# A minibinder on the surface of an Alistipes dehydratase

The surface our binder covers has a helical patch rich in valine, a loop bearing histidine and phenylalanine, and an exposed strand edge. It belongs to the 3-hydroxymyristoyl/3-hydroxydecanoyl-(acyl carrier protein) dehydratase of Alistipes. The binder, 88 residues long, meets it with three helices, their adjoining loops and a short strand.

Here is the target: MKLLNGFFFVEAATTDDEGTCYRLRLDPQHVIFRAHFPGNPITPGVCIVQLVTELLEWMTGRRLELRRVVNVKFLHVLSPAERTSVQVLFRSVDFDGAQCRVKAVLKDGGLQLAQLSLICDDVTEE

And here is the starting design: GEEEKIIKLIKKKLKKVYKKIEKKYGINPKEFEKAAGLIIEKRIKILAKGIAKSKKDKKKLIERAPYFFLDHPPEGEEGPPLTFNIEN

In silico complex, binder last:
């Protein structure tokens, strides 16, 4: 399933000492928001994880499969009724062979919405 | 195996949570399953594998797992954070 360029769009990227940060725009008219939930759109937690994984693929040019959820904290509900512009800061992206360890923060300025620590495998040549 | 038992338990609890949400919001399960159901299935398998290997309280992790899919606190708990830490 693909969320990039339908559920969310990449608008900008910056890189500094904290890492690479992407500004994203959510489509509040997306079928996921209509279904989850009518009159009260809330981003499903699995979509946040999928969004980060897809963005990581876009950033690295690799095909990645999520293997482990090390830790995820959902700190503030992400609703397109409240905000449609958010950022993903990749604090670290570390490859050890085909294994990729990522730490990312979903945020809106100084407000952290989620913190993610994931392990993916690079499956480009599989 | 333990992983498959955990998958079944997570699916059972998630189904109950979705039924409550369906009654409250009038959600159309077919449209949501079309849009996100494959993601949900893949993530259940990954979570179950991690829970099976975890040193944490497996019953607590399984009970909270449905809310990981919803980005929504368990009933009776106020707001964020909803933490799902599988590793020590």
């Amino acid at each position: 399933m693909k969320l990039l360029n339908g559920f969310f769009f990449v608008e900008a990227a910056t890189t500094d000492d904290e890492g690479t940060c992407y500004r994203l725009r959510l489509d509040p008219q997306h079928v996921i928001f209509r279904a989850h939930f009518p009159g009260n759109p809330i981003t499903p937690g699995v979509c946040i994880v999928q969004l980060v994984t897809e963005l990581l693929e876009w950033m690295t040019g690799r095909r990645l499969e999520l293997r482990r959820v090390v830790n995820v904290k959902f700190l503030h509900v992400l609703s397109p009724a409240e905000r449609t512009s958010v950022q993903v800061l990749f604090r670290s992206v570390d490859f050890d062979g085909a294994q990729c360890r990522v730490k990312a923060v979903l945020k809106d300025g100084g407000l952290q919405l989620a913190q993610l620590s994931l392990i993916c495998d690079d499956v480009t040549e599989e | 195996g333990e992983e498959e038992k955990i998958i079944k338990l997570i699916k059972k609890k998630l189904k109950k949570v979705y039924k409550k949400i369906e009654k409250k919001y009038g959600i159309n399960p077919k449209e949501f399953e079309k849009a996100a159901g494959l993601i949900i299935e893949k993530r259940i398998k990954i979570l179950a594998k991690g829970i099976a290997k975890s040193k944490k309280d497996k019953k607590k992790l399984i009970e909270r797992a449905p809310y990981f899919f919803l980005d929504h606190p368990p009933e009776g708990e106020e707001g964020p954070p909803l933490t799902f830490n599988i590793e020590n």

Every structure and every effect on binding we discuss is computed rather than measured. Each mutant is built on the running best, initially the starting design, and compared with it.

## 1. Pro81Met

Pro81Met comes out behind in the prediction. The proline, in the loop before the binder's strand, rests against target Leu75; with methionine, the complex cannot be placed reliably. Proline's rigid ring may help steer the chain toward the strand edge.

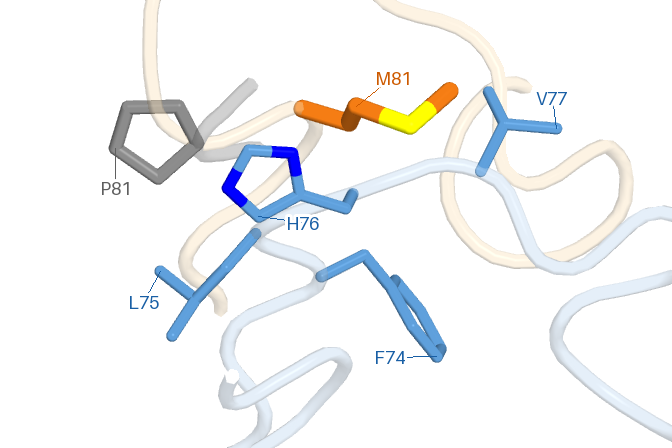
Pro81Met, with the old side chain gray, the new one orange, and target Phe74, Leu75, His76 and Val77 blue. Throughout, dashed lines are the polar contacts of just the one model drawn; the text counts only contacts that most of the models share.

## 2. Glu87Asp

With Glu87Asp, the score is about level, and we keep glutamate. Either acid, near the binder's tail end, forms a salt bridge with target Arg68 and touches Val70, so the shorter reach seems sufficient.

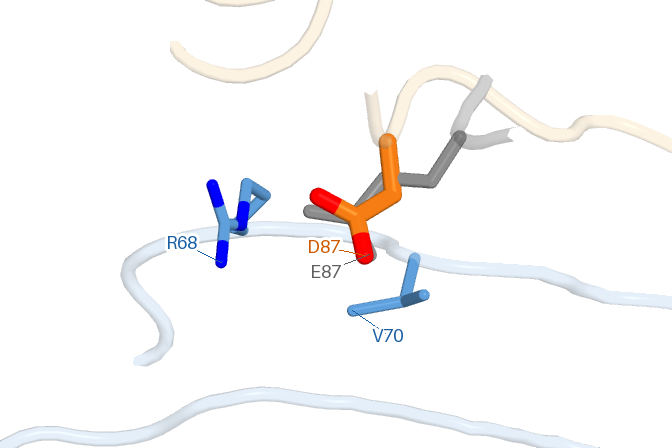
Glu87Asp beside target Arg68 and Val70.

## 3. Ile46Tyr

Ile46Tyr is inferior by the score. Isoleucine, on the binder's second helix, nestles against target Leu66 and Arg68, whereas the mutant has no dependable binding arrangement. The aromatic ring may be too bulky for that space.

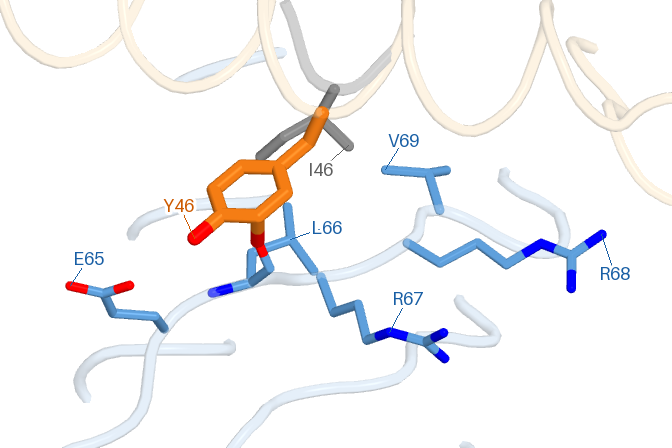
Ile46Tyr with the target stretch from Glu65 to Val69.

## 4. Phe68Arg

The prediction puts Phe68Arg behind. From the binder's third helix, phenylalanine reaches in among target Val49, Val69, Val72 and Phe74. The mutant's placement is uncertain, plausibly because burying a charge among these nonpolar side chains is costly.

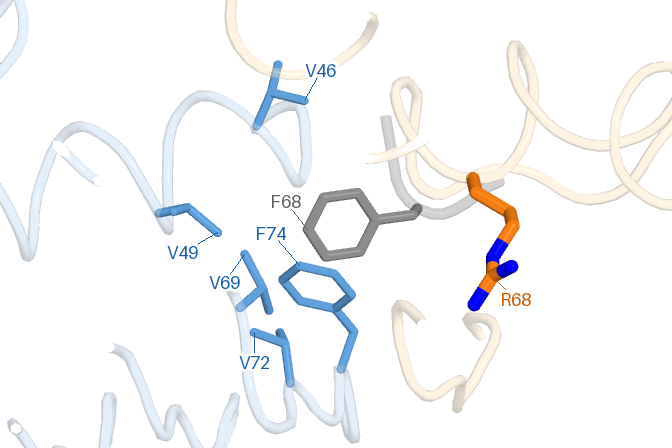
Phe68Arg among target Val46, Val49, Val69, Val72 and Phe74.

## 5. Ile39Val + Phe69Ser

Together, Ile39Val + Phe69Ser prove inferior by the score. Binder Ile39 lies against target Met1, Val46 and Gln50, while binder Phe69 covers Val46 and shares a backbone hydrogen bond with Gly45. No trustworthy arrangement emerges for the mutant. Both substitutions remove nonpolar surface around target Val46, a likely cost that we cannot divide between them.

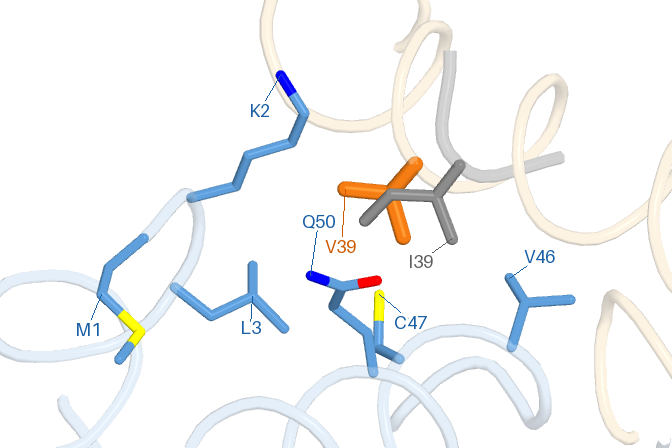
Ile39Val near target Met1, Lys2, Leu3, Val46, Cys47 and Gln50.

## 6. Arg43His + Leu70Thr

Arg43His + Leu70Thr comes out far ahead in the prediction and becomes the running best. On the second helix, histidine keeps arginine's contact with target Val46 and its hydrogen bond to Gln50, but trades Leu66 for Val49. On the third helix, leucine only grazes target His36, Phe37, Pro44 and Gly45, and threonine grazes His36 alone. Binder Phe69 loses its backbone bond to target Gly45.

A compact, largely neutral ring may suit these valines better than a long, charged side chain. Still, the substitutions arrive together, so neither can claim the gain.

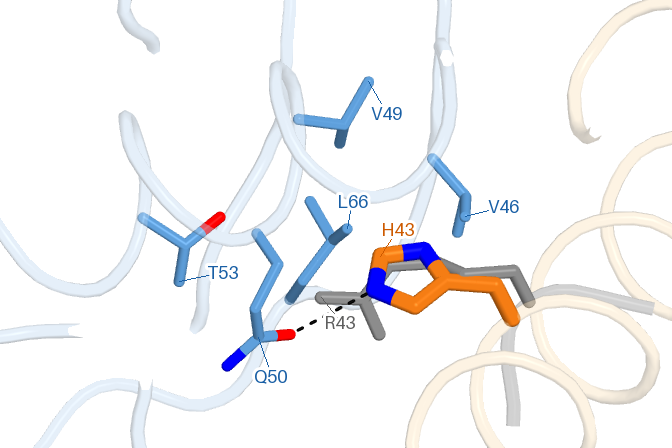
Arg43His with target Val46, Val49, Gln50, Thr53 and Leu66.

## 7. Ala35Gly + Leu38Gly

By the score, Ala35Gly + Leu38Gly is inferior. The alanine's contact with target Val31 and Ile32 becomes faint, and the leucine's light touch on Met1 fades. Binder Phe32 also leaves target Pro44, although binder Tyr25 gains contact with Phe37 and Asn40. Glycine offers no side chain and probably loosens the second helix.

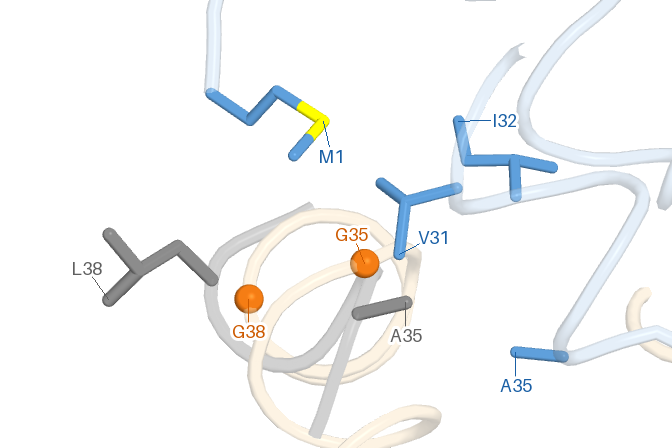
Ala35Gly + Leu38Gly opposite target Met1, Val31, Ile32 and Ala35.

## 8. Lys42Gln + Phe84Asp

Lys42Gln + Phe84Asp falls far behind in the prediction. The lysine's hydrogen bond to target Gln50 dwindles to a glancing contact. In the binder's strand, aspartate loses phenylalanine's backbone bond to target Val72, and its neighbours let go of Lys73 and Leu75. Aspartate is a poor strand former and may unsettle the pairing, though either substitution could contribute.

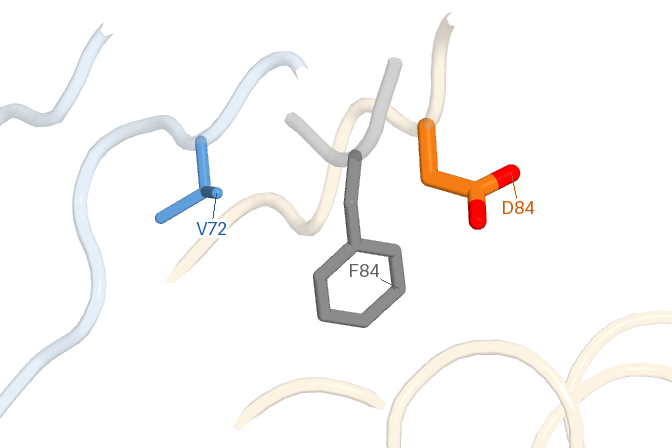
Phe84Asp next to target Val72.

## 9. Glu31Leu + Asn85Ser

Glu31Leu + Asn85Ser roughly ties with the running best and is set aside. Leucine, on the second helix, settles against target Ala35, which glutamate only brushes. Serine, in the strand, preserves asparagine's hydrogen bond to target Asn71 and fits closer. The extra contact brings no evident benefit.

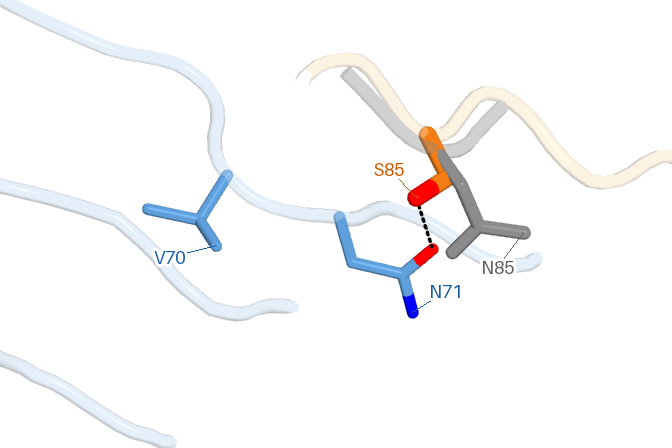
Asn85Ser alongside target Val70 and Asn71.

## 10. Ile21Leu + Ile86Phe

Ile21Leu + Ile86Phe is superior by the score, and we carry both forward. Like the isoleucines they replace, leucine on the first helix meets target Phe37, while phenylalanine, just past the strand, touches Val69 and bonds to the backbone of Val70.

The contacts change elsewhere: binder Tyr18 now lies against target His36 and Phe37, hydrogen bonding to the histidine, while binder Ala35 leaves target Ile32. A small shift of the first helix might explain the gain, but neither substitution is tested alone.

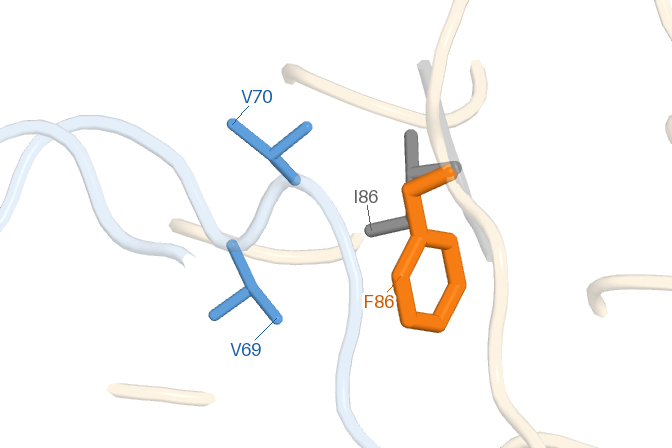
Ile86Phe beside target Val69 and Val70.

## 11. Ile46Val + Phe84Trp

In the prediction, Ile46Val + Phe84Trp comes out behind. Valine retains isoleucine's contacts with target Leu66 and Arg68. Tryptophan meets target Val69, giving up phenylalanine's contact with Phe74 and backbone bond to Val72, and binder Tyr18 disengages. The larger ring may disturb the strand pairing, although valine could share the cost.

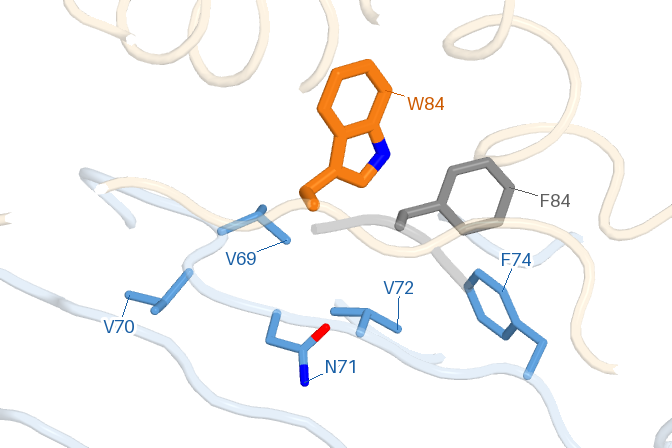
Phe84Trp with target Val69, Val70, Asn71, Val72 and Phe74.

## 12. Phe69Leu + Phe86Met

The mutant Phe69Leu + Phe86Met is inferior by the score. Both positions keep their target partners, Gly45 and Val46 for the first, Val69 and Val70 for the second. Leucine adds a backbone bond to target Val46, but binder Phe68 loses its own bond and contact there. Aromatic rings may fill these sites better than flexible aliphatic chains.

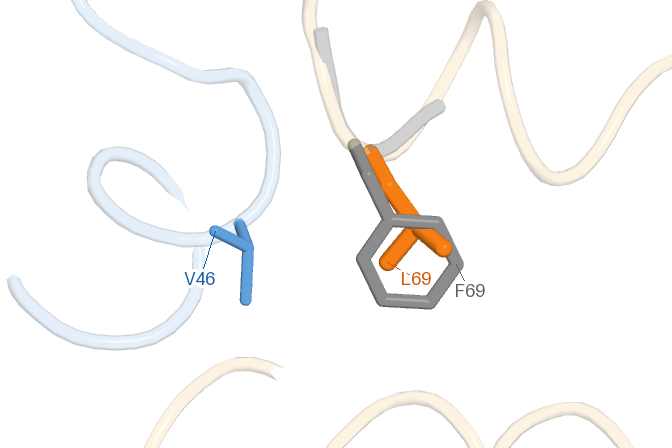
Phe69Leu beside target Val46.

## 13. Leu38Tyr

Leu38Tyr leaves the prediction essentially unchanged, so leucine stays. Tyrosine leans on target Lys2, where leucine only skims Met1, and binder Tyr18 loses its hydrogen bond to target His36. This second-helix position seems peripheral enough to accept a ring.

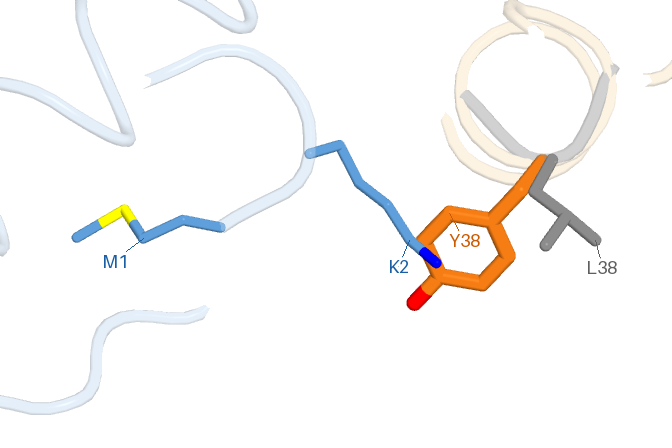
Leu38Tyr near target Met1 and Lys2.

## 14. Thr83Ile

Thr83Ile scores about even and is not kept. Both side chains lie along target Lys73. Both also branch close to the backbone, which suits a strand, and threonine's hydroxyl appears dispensable.

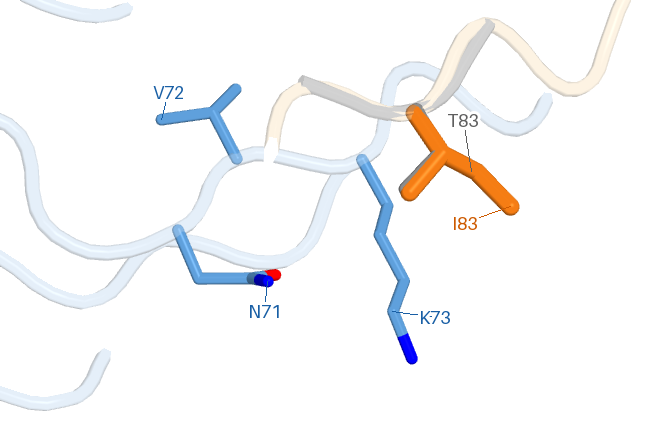
Thr83Ile across from target Asn71, Val72 and Lys73.

## 15. Pro80Leu + Leu82Ile

Pro80Leu + Leu82Ile comes out neither ahead nor behind, and the running best stands. Replacing the loop proline loses contact with target Leu75, His76 and Val77, while isoleucine preserves leucine's contact and backbone bond with Phe74. The strand pairing may matter more than those loop contacts.

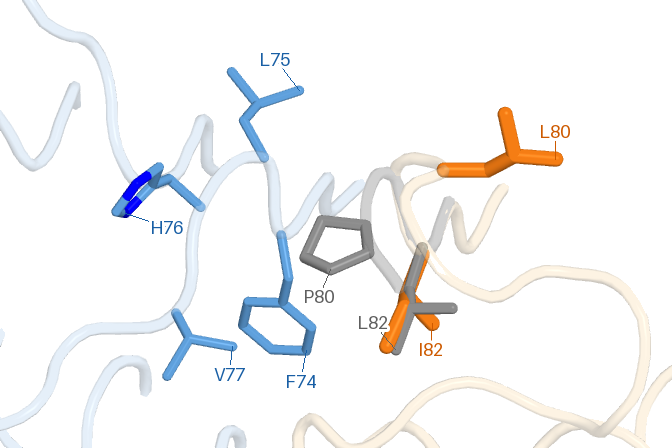
Pro80Leu + Leu82Ile with target Phe74, Leu75, His76 and Val77.

## 16. Tyr25Leu + Thr83Asp

The score rates Tyr25Leu + Thr83Asp inferior. Tyrosine reaches from the first helix to target Phe37 and Asn40; the shorter leucine makes no lasting contact, and binder Tyr18 also leaves that loop. Aspartate, like threonine, touches target Lys73, but forms no salt bridge. Lost loop coverage, a less stable strand, or both could be responsible.

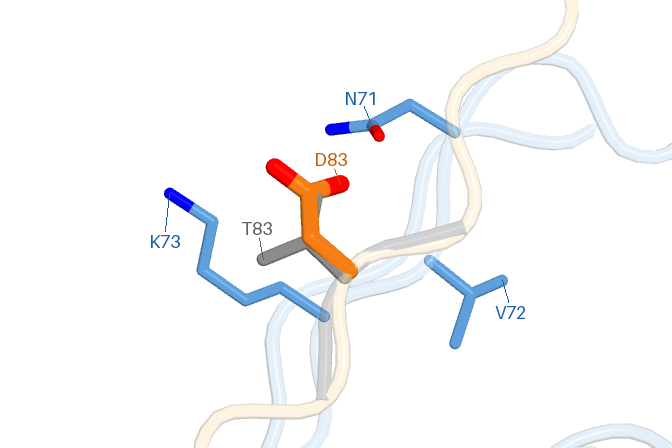
Thr83Asp alongside target Asn71, Val72 and Lys73.

## 17. Ile27Met

Ile27Met comes out ahead in the prediction and is kept. In the loop after the first helix, isoleucine touches target Ala35, Phe37 and Pro38, and methionine only Phe37. Binder Thr70 gains a backbone hydrogen bond to target His36 and binder Ile39 reaches Lys2, while binder Tyr18 disengages. Flexible methionine may fit the aromatic ring better, but the contacts do not clearly explain the gain.

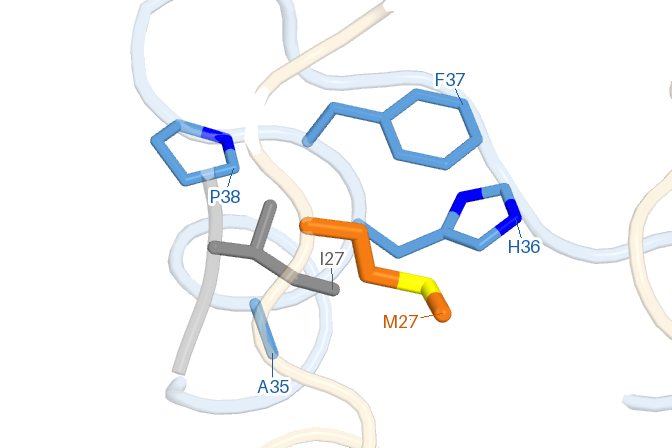
Ile27Met beside target Ala35, His36, Phe37 and Pro38.

## What this target wants

The best design overall carries Ile21Leu + Ile27Met + Arg43His + Leu70Thr + Ile86Phe, and comes out far ahead of the start, with a confidently predicted interface.

Its sequence is: GEEEKIIKLIKKKLKKVYKKLEKKYGMNPKEFEKAAGLIIEKHIKILAKGIAKSKKDKKKLIERAPYFFTDHPPEGEEGPPLTFNFEN

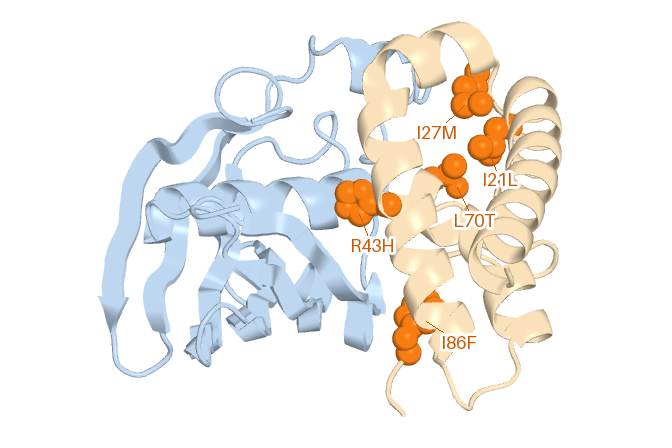
The whole final complex, target pale blue and binder pale orange, with side chains that differ from the start as orange spheres.

Over the target's helical patch and the adjoining strand, the predictions favor well-fitted nonpolar side chains: binder Phe68 among the valines and target Phe74, supported by binder Ile39, Ile46 and Phe69. They favor binder His43 and Thr70 as a pair, with Lys42 offering a hydrogen bond to target Gln50. Around target Phe37, they favor a cover of binder Leu21, Tyr25 and Met27.

Along the strand edge, they favor backbone pairing of binder Leu82, Phe84 and Phe86 with target Phe74, Val72 and Val70, preceded by a rigid binder Pro81. Binder positions 31, 80, 82, 85 and 87 tolerate the alternatives tried.

The predictions disfavor arginine at binder position 68, tyrosine at 46 and methionine at 81. From paired substitutions, and so less certainly, they also argue against glycines in the second helix, smaller side chains at 25, 39 or 69, and replacements at 84 that cost the backbone bond to target Val72.